Interviewer: The target is a bacterial thioredoxin family protein: MAIRRLRLSDLGGNNMADHSVVTKERFDQGFRYQDYIDQINVNKDRFQRYYDTAIDVVDENDTKDFKDLMNGPGGATRVMVVGEDWCPDVYRGMPLIARIAEVSGMDLRIFPRDSHLDIMNEFLKDGQFQSIPAVVFYTEGHEYLCHWIERPALANKDMAEINNKIETEMAGQDEQTVRRARRDQINGRFPDWQKATVQELKELISKAVNK

The starting minibinder is: QSAAERLERLRILQEEFRRYLNRNLDEFADDDGSGSSSSDEEKRRQLQIMESRFQERMEAVLEQQ

Co-folded model of the target and the binder:
Amino acid sequence: MAIRRLRLSDLGGNNMADHSVVTKERFDQGFRYQDYIDQINVNKDRFQRYYDTAIDVVDENDTKDFKDLMNGPGGATRVMVVGEDWCPDVYRGMPLIARIAEVSGMDLRIFPRDSHLDIMNEFLKDGQFQSIPAVVFYTEGHEYLCHWIERPALANKDMAEINNKIETEMAGQDEQTVRRARRDQINGRFPDWQKATVQELKELISKAVNK
Amino acid sequence: QSAAERLERLRILQEEFRRYLNRNLDEFADDDGSGSSSSDEEKRRQLQIMESRFQERMEAVLEQQ
């Protein structure tokens, strides 16, 4: 097998560089949150549950901070979420983004992943994985600012610890008992995961808008 | 697309399905003990929809070069 090096002249030299497939016009075609919820097929109750938690998590200081990040020069006024209703990270994370958009005034649009793979492929985790939710922020002029994927670092740490604890302490117990225990431990941590996500988003957006 | 690349994409999709299925089953666990046939039927319907979406992804991979 021969590996050949391509030269720029082999590509025509004058070809325009590829641009994002998420134009302003395409962004405007995405679902608004309630329209998305009205058409999903599974997990509506879980989207509602985690939205209800987000109401308490996003406090007045958070609201002020997101408004400041939105209203400043080059601010984050648009947010896109790529997701699917069957994904636990999506029904845990997207309702929080919806609450943030609601209280800040950001324009939120949602695209199902599996019917928009060209969009998904611009926001791959580690350049490889089609991990969701993918949460992408833009300016009013539709300039890309930053994106956040899947879950906060705290959730990754907690899930690994919970799974190790379950594996160690509940080896040999019946499946339903193990599942209830895991669910309960995750539910116990989940409000802190939403708080961690809020802080990660503020830091991420602040770095992008203050460049 | 080489056959090896296609097989690796299929493996990734299968692992994704297994992880998300198990995590959804954790969420379906309920300690209220209702066990109603209506609740069980709804859980089966949601699992069937998840399986259908997985099948669509598999078919899309198989239809690529």
């Amino acid at each position: 097998m021969a590996i050949r090096r391509l030269r720029l002249s082999d590509l025509g030299g004058n070809n325009m560089a590829d641009h994002s497939v998420v134009t302003k016009e395409r962004f405007d075609q995405g679902f608004r949150y309630q329209d998305y919820i009205d058409q999903i097929n599974v997990n509506k109750d879980r989207f509602q549950r985690y939205y209800d938690t987000a109401i308490d998590v996003v406090d007045e200081n958070d609201t002020k901070d997101f408004k400041d990040l939105m209203n400043g020069p080059g601010g984050a006024t648009r947010v896109m979420v790529v997701g699917e209703d069957w994904c636990p990270d999506v029904y845990r994370g997207m309702p929080l983004i919806a609450r943030i958009a609601e209280v800040s005034g950001m324009d939120l649009r949602i695209f199902p992943r599996d019917s928009h793979l060209d969009i998904m492929n611009e926001f791959l985790k580690d350049g490889q994985f089609q991990s969701i939710p993918a949460v992408v922020f833009y300016t009013e002029g539709h300039e890309y600012l930053c994106h956040w994927i899947e879950r906060p670092a705290l959730a990754n740490k907690d899930m690994a610890e919970i799974n190790n604890k379950i594996e160690t302490e509940m080896a040999g117990q019946d499946e339903q008992t193990v599942r209830r225990a895991r669910r309960d431990q995750i539910n116990g941590r989940f409000p802190d995961w939403q708080k961690a996500t809020v802080q990660e988003l503020k830091e991420l957006i602040s770095k992008a808008v203050n460049k | 697309q080489s056959a090896a690349e296609r097989l690796e994409r299929l493996r990734i999709l299968q692992e994704e399905f297994r992880r998300y299925l198990n995590r959804n089953l954790d969420e379906f666990a309920d300690d209220d003990g209702s066990g109603s046939s209506s609740s069980d039927e709804e859980k089966r319907r949601q699992l069937q929809i998840m399986e259908s979406r997985f099948q669509e992804r598999m078919e899309a991979v198989l239809e690529q070069q």

Designer: All the structures and effects here are model predictions, and none has been checked by experiment.

Interviewer: How does Arg23Ser/Leu25Tyr affect the favourability of binding?

Designer: It drops sharply in the prediction, and no reliable complex emerges. In the starting design, our parent, Arg23 on the first helix pairs with target Asp89 and rests against Pro88, while binder Leu25 leans on target Arg179. Serine cannot replace that salt bridge and tyrosine adds bulk, so either could be responsible.

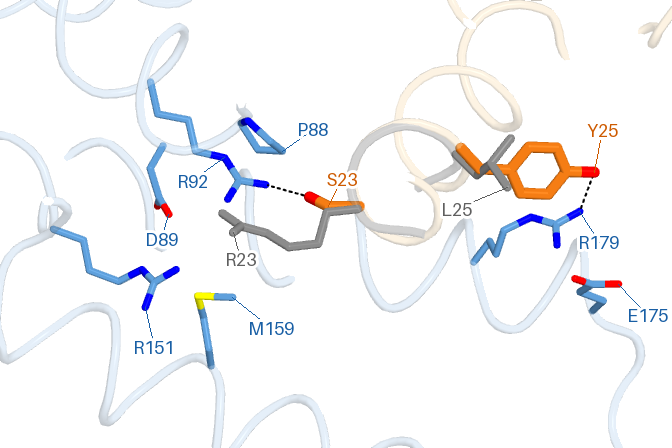
Arg23Ser/Leu25Tyr near target Pro88, Asp89 and Arg179, with old side chains gray, new ones orange and target residues blue. Dashes in these pictures mark polar contacts in a single prediction; a bond that most other predictions lack is treated as absent in the text.

Interviewer: What's the verdict on Glu27Gln/Arg45Tyr?

Designer: Very unfavourable, with much weaker predicted binding and no dependable pose. Binder Glu27 forms salt bridges with target Arg46, Arg49 and Arg92, whereas binder Arg45, on the second helix, only grazes target Asn41. Glutamine keeps glutamate's shape without its charge, which makes it the likelier cause, though neither substitution is isolated.

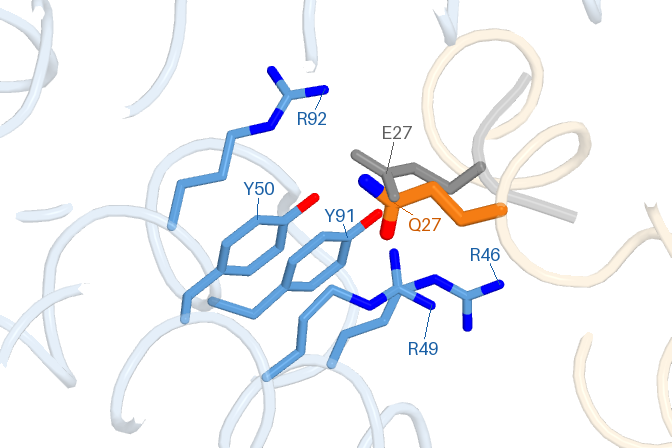
Glu27Gln, overlaid on the parent's pose, near target Arg46, Arg49 and Arg92.

Interviewer: Should Glu27Thr/Arg53Leu bind worse than the parent?

Designer: Yes, far worse, according to the model, which cannot place it with confidence. Threonine again removes the charge facing the target's arginine cluster. Leucine also gives up the salt bridge from binder Arg53, which lies against target Trp86, to neighbouring Asp85. Both losses may matter.

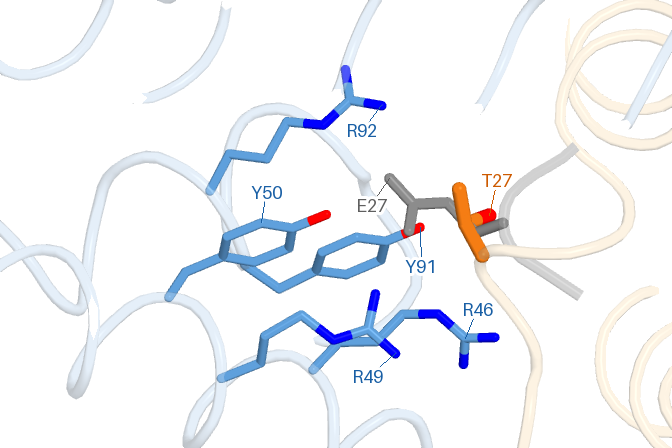
Glu27Thr, overlaid on the parent's pose, near target Arg46, Tyr91 and Arg92.

Interviewer: Is Ile49Arg/Arg53Ser a neutral change?

Designer: No, it's predicted to be beneficial. Binder Ile49 rests on target Asn41 and Val42; arginine there reaches the acidic Glu84 and Asp85 and lies against Trp86. Binder Ser53 keeps its contact with that tryptophan and hydrogen-bonds to target Arg113 and Asp114. Position 49 thus takes over the Asp85 salt bridge from 53, so the substitutions may work as a pair. Elsewhere, binder Ile12 gains packing on target Phe129, while binder Asn24 loses its hydrogen bonds. This becomes the parent.

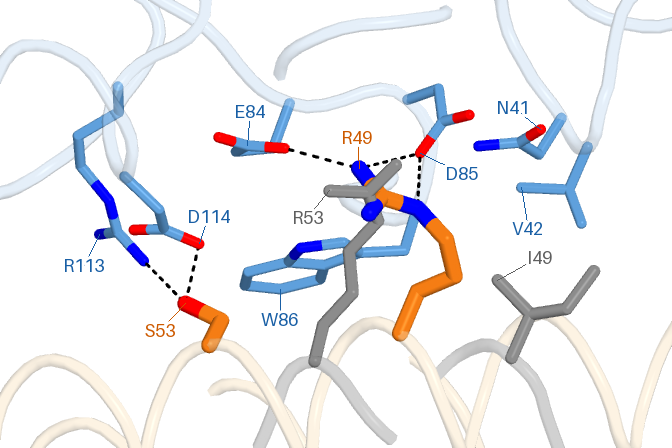
Ile49Arg/Arg53Ser with target Glu84, Asp85, Trp86, Arg113 and Asp114.

Interviewer: What does Glu15Asp/Asn22Gly do to binding?

Designer: Predicted affinity falls steeply, and the placement becomes uncertain. Binder Glu15 only brushes target Phe129, but binder Asn22 hydrogen-bonds to target Arg179. Glycine removes that side chain, and both glycine and aspartate tend to destabilise helices, so the first helix itself may suffer.

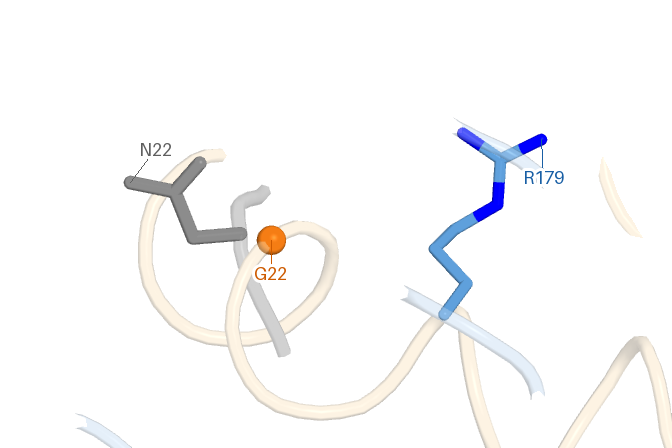
Asn22Gly beside target Arg179.

Interviewer: And the verdict on Leu25Tyr/Arg45Glu?

Designer: Unfavourable: modelled binding is weaker. Binder Tyr25 keeps leucine's packing on target Arg179 and adds a hydrogen bond, and binder Glu45 settles against target Val42. However, binder Asn22 loses its hydrogen bond to that arginine, and binder Arg23 leaves target Pro88 while gaining a salt bridge to Glu150. The new contacts apparently don't repay the disturbance. Since Tyr25 allows a pose here, Arg23Ser looks more suspect in the earlier pair, although the parents differ.

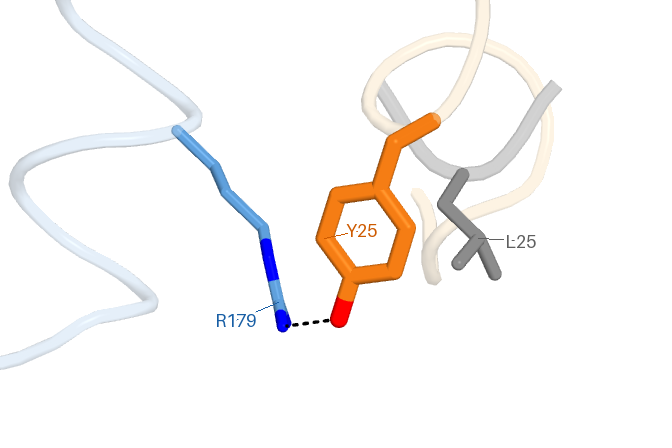
Leu25Tyr beside target Arg179.

Interviewer: Would you expect Arg19Val/Glu42Ala to bind worse than the parent?

Designer: Yes, much worse, with no convincing docked structure. Binder Arg19 has just a glancing contact with target Phe129. Binder Glu42 touches target Val42 and hydrogen-bonds to the backbone of Asn43, though it sits near the like-charged Asp45. Alanine cannot make that bond and valine suits helices poorly, but these modest contacts don't readily explain so large a drop.

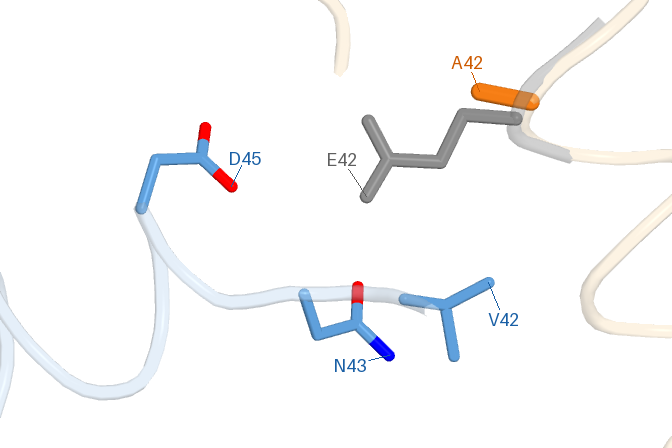
Glu42Ala, overlaid on the parent's pose, near target Val42, Asn43 and Asp45.

Interviewer: Is Arg57His neutral for binding?

Designer: No, it's predicted to be severely detrimental, leaving no trustworthy pose. Binder Arg57, on the second helix, lies along target Arg113 and Leu117 and hydrogen-bonds to Gln130. Histidine should ease the repulsion from that target arginine, but is probably too short and rigid to keep those contacts.

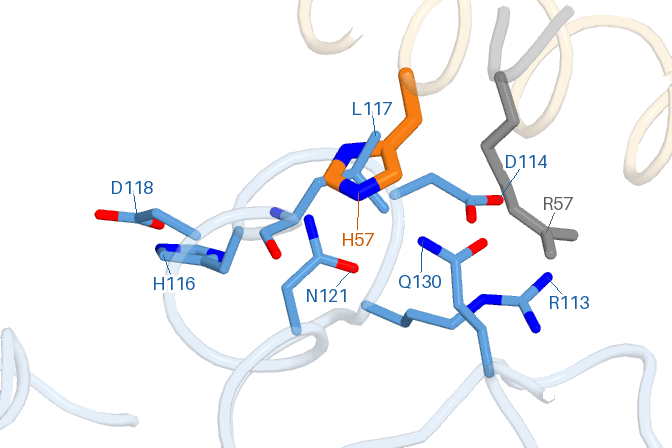
Arg57His, overlaid on the parent's pose, near target Arg113, Leu117 and Gln130.

Interviewer: How does binding respond to Asp26Glu/Ser53Ala?

Designer: Computed affinity goes down a long way, and the model finds no settled arrangement. Binder Asp26 pairs with target Arg179 and Arg182; glutamate keeps the charge but pushes it farther out. Alanine removes the hydroxyl with which binder Ser53 can bond to target Arg113 and Asp114. Either site may demand precise polar geometry.

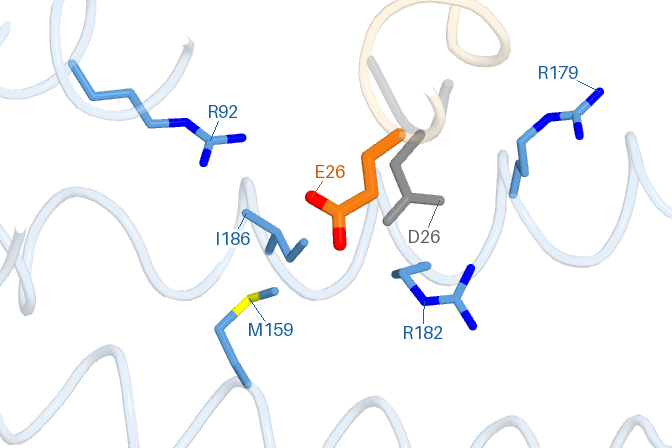
Asp26Glu with target Arg179 and Arg182.

Interviewer: What's your verdict on Gln46Asn?

Designer: Favourable: predicted binding improves. The shorter amide keeps the glutamine's hydrogen bond to target Asn43 and its packing on Trp86, though the bond to that tryptophan's backbone is absent in this model. Meanwhile, binder Asn24 gains contact with target Pro88, and binder Glu27 gains a salt bridge to target Arg46. Shortening the side chain may let the first helix seat better. This is the new parent.

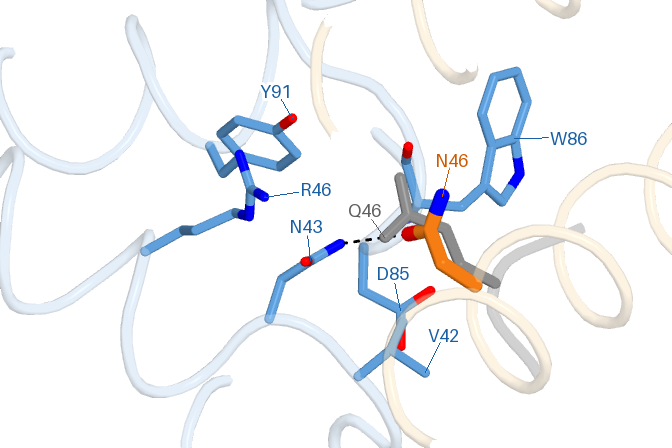
Gln46Asn with target Asn43, Arg46 and Trp86.

Interviewer: Should Asn22Asp/Glu41Ala bind less well than that parent?

Designer: Yes, far less well in the prediction. Binder position 41 makes no lasting contact with either side chain. Aspartate might seem a natural partner for target Arg179, yet binder Asp22 loses the asparagine's hydrogen bonds and engages nothing steadily. Binder Leu25 also loses its packing on that arginine, and Asp26 its salt bridge. That points to position 22, without clearing Glu41Ala.

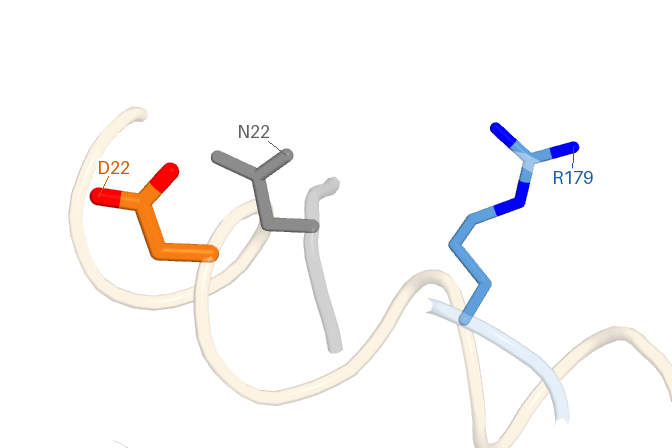
Asn22Asp beside target Arg179.

Interviewer: Does Arg19Lys/Arg57Leu leave binding unchanged?

Designer: No, the modelled loss is large, and the pose is unresolved. Binder Arg19 has no persistent partner, and lysine preserves its charge. Binder Arg57 lies against target Arg113, Asp114 and Gln130, and leucine has neither its reach nor a way to hydrogen-bond to the glutamine. That seems the more damaging change.

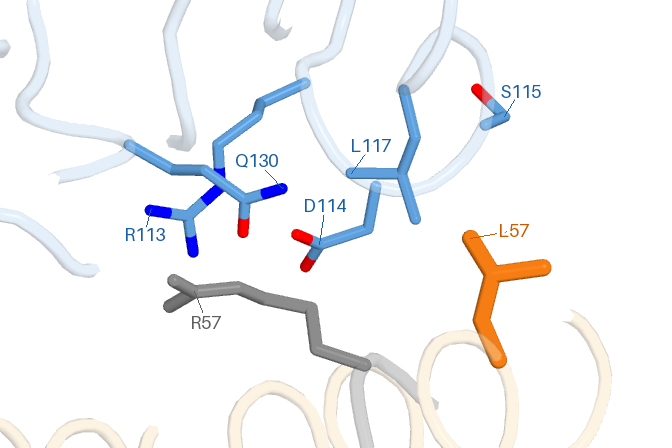
Arg57Leu from the double mutant, overlaid on the parent's pose, near target Arg113, Asp114 and Gln130.

Interviewer: How is binding affected by Arg57Leu alone?

Designer: It is expected to weaken drastically, again without a credible complex. So this substitution is enough without Arg19Lys. Taken with the histidine result, it suggests that arginine's length and its bond to target Gln130 outweigh the nearby like charge.

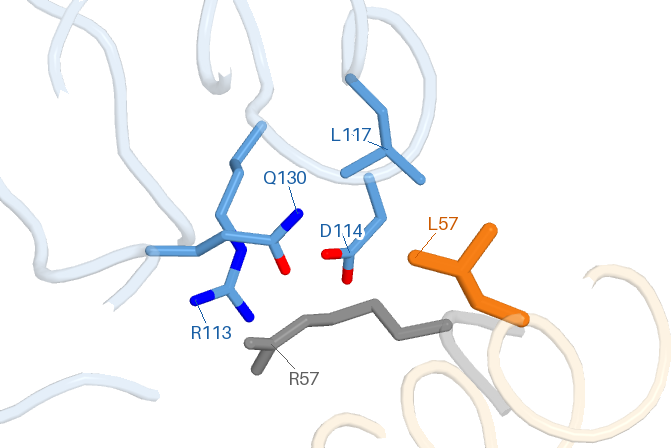
Arg57Leu alone, overlaid on the parent's pose, near target Arg113, Leu117 and Gln130.

Interviewer: Where do you come down on Glu42Phe?

Designer: Neutral: predicted binding is about the same, and the parent stays. Binder Phe42 makes no stable contact, giving up the glutamate's packing on target Val42 and its bond to Asn43, but also its repulsion from Asp45. These may cancel out. Glu42's contacts look dispensable, so losing them is unlikely to be the whole explanation for Arg19Val/Glu42Ala.

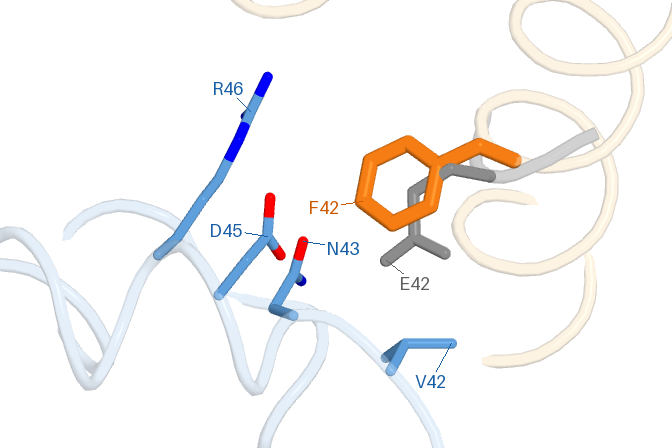
Glu42Phe near target Val42, Asn43 and Asp45.

Interviewer: Is Tyr20Leu/Asp30Pro likely to bind worse than the parent?

Designer: No, it's predicted to bind better. Binder Tyr20 covers target Trp86, Cys87 and Pro88 and hydrogen-bonds to Asp89 and Glu150; leucine keeps only the tryptophan contact. In the binder's loop, Pro30 retains the aspartate's backbone hydrogen bond to target Arg180. The contacts don't explain the gain. Proline may stiffen the loop, or leucine may fit more easily, but neither can be credited alone. Both are kept.

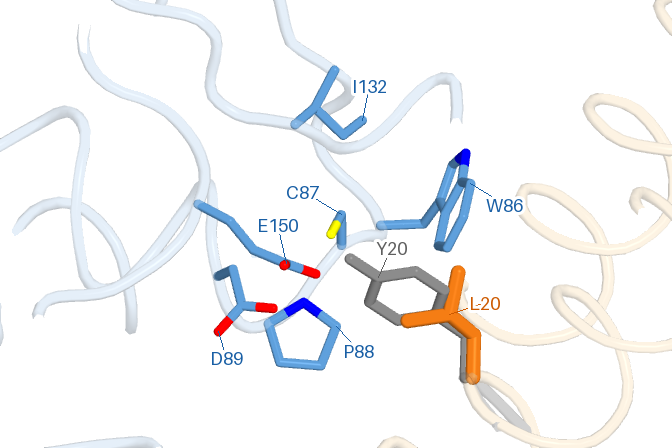
Tyr20Leu with target Trp86, Cys87, Pro88, Asp89 and Glu150.

Interviewer: Which design comes out best overall?

Designer: The one carrying Tyr20Leu/Asp30Pro/Gln46Asn/Ile49Arg/Arg53Ser. It is predicted to bind far better than the starting design, with a confidently modelled interface.

Its sequence is: QSAAERLERLRILQEEFRRLLNRNLDEFAPDDGSGSSSSDEEKRRNLQRMESSFQERMEAVLEQQ

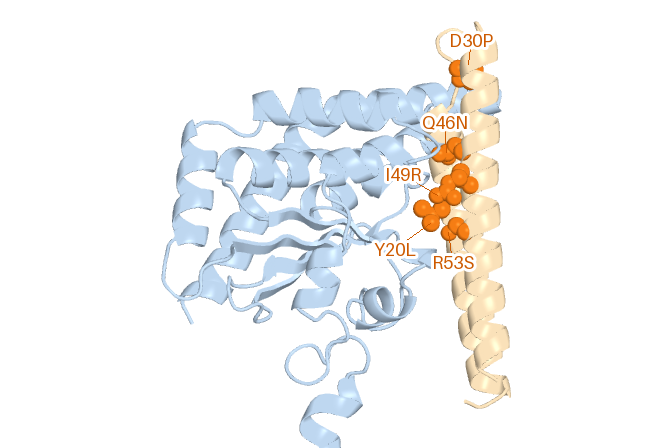
The final complex, with the target pale blue, the binder pale orange and side chains that differ from the start as orange spheres.

Interviewer: What does this target want from a binder?

Designer: The predictions favour surrounding target Trp86 with binder Leu20, Asn46, Arg49, Met50 and Ser53. That means hydrophobic contact from 20 and 50, a short amide at 46, a long positive side chain at 49 for target Glu84 and Asp85, and a small hydrogen-bonding one at 53.

They also favour acids facing the target's arginines: binder Glu27 for Arg46 and Arg92, Asp26 for Arg179 and Arg182, Glu16 for Arg113, and Asp31, just after the loop proline, for Arg183. The binder's neutral Asn22 bonds to target Arg179, its Arg23 pairs with target Asp89, and its Arg57 reaches target Gln130.

The clearest thing to avoid is histidine or leucine at binder position 57. With less certainty, because the evidence comes from double mutants, avoid neutralising 27, shortening 23, lengthening 26, putting glycine or aspartate at 22, or removing the hydroxyl at 53. Reach and geometry appear to matter here as much as matching charges.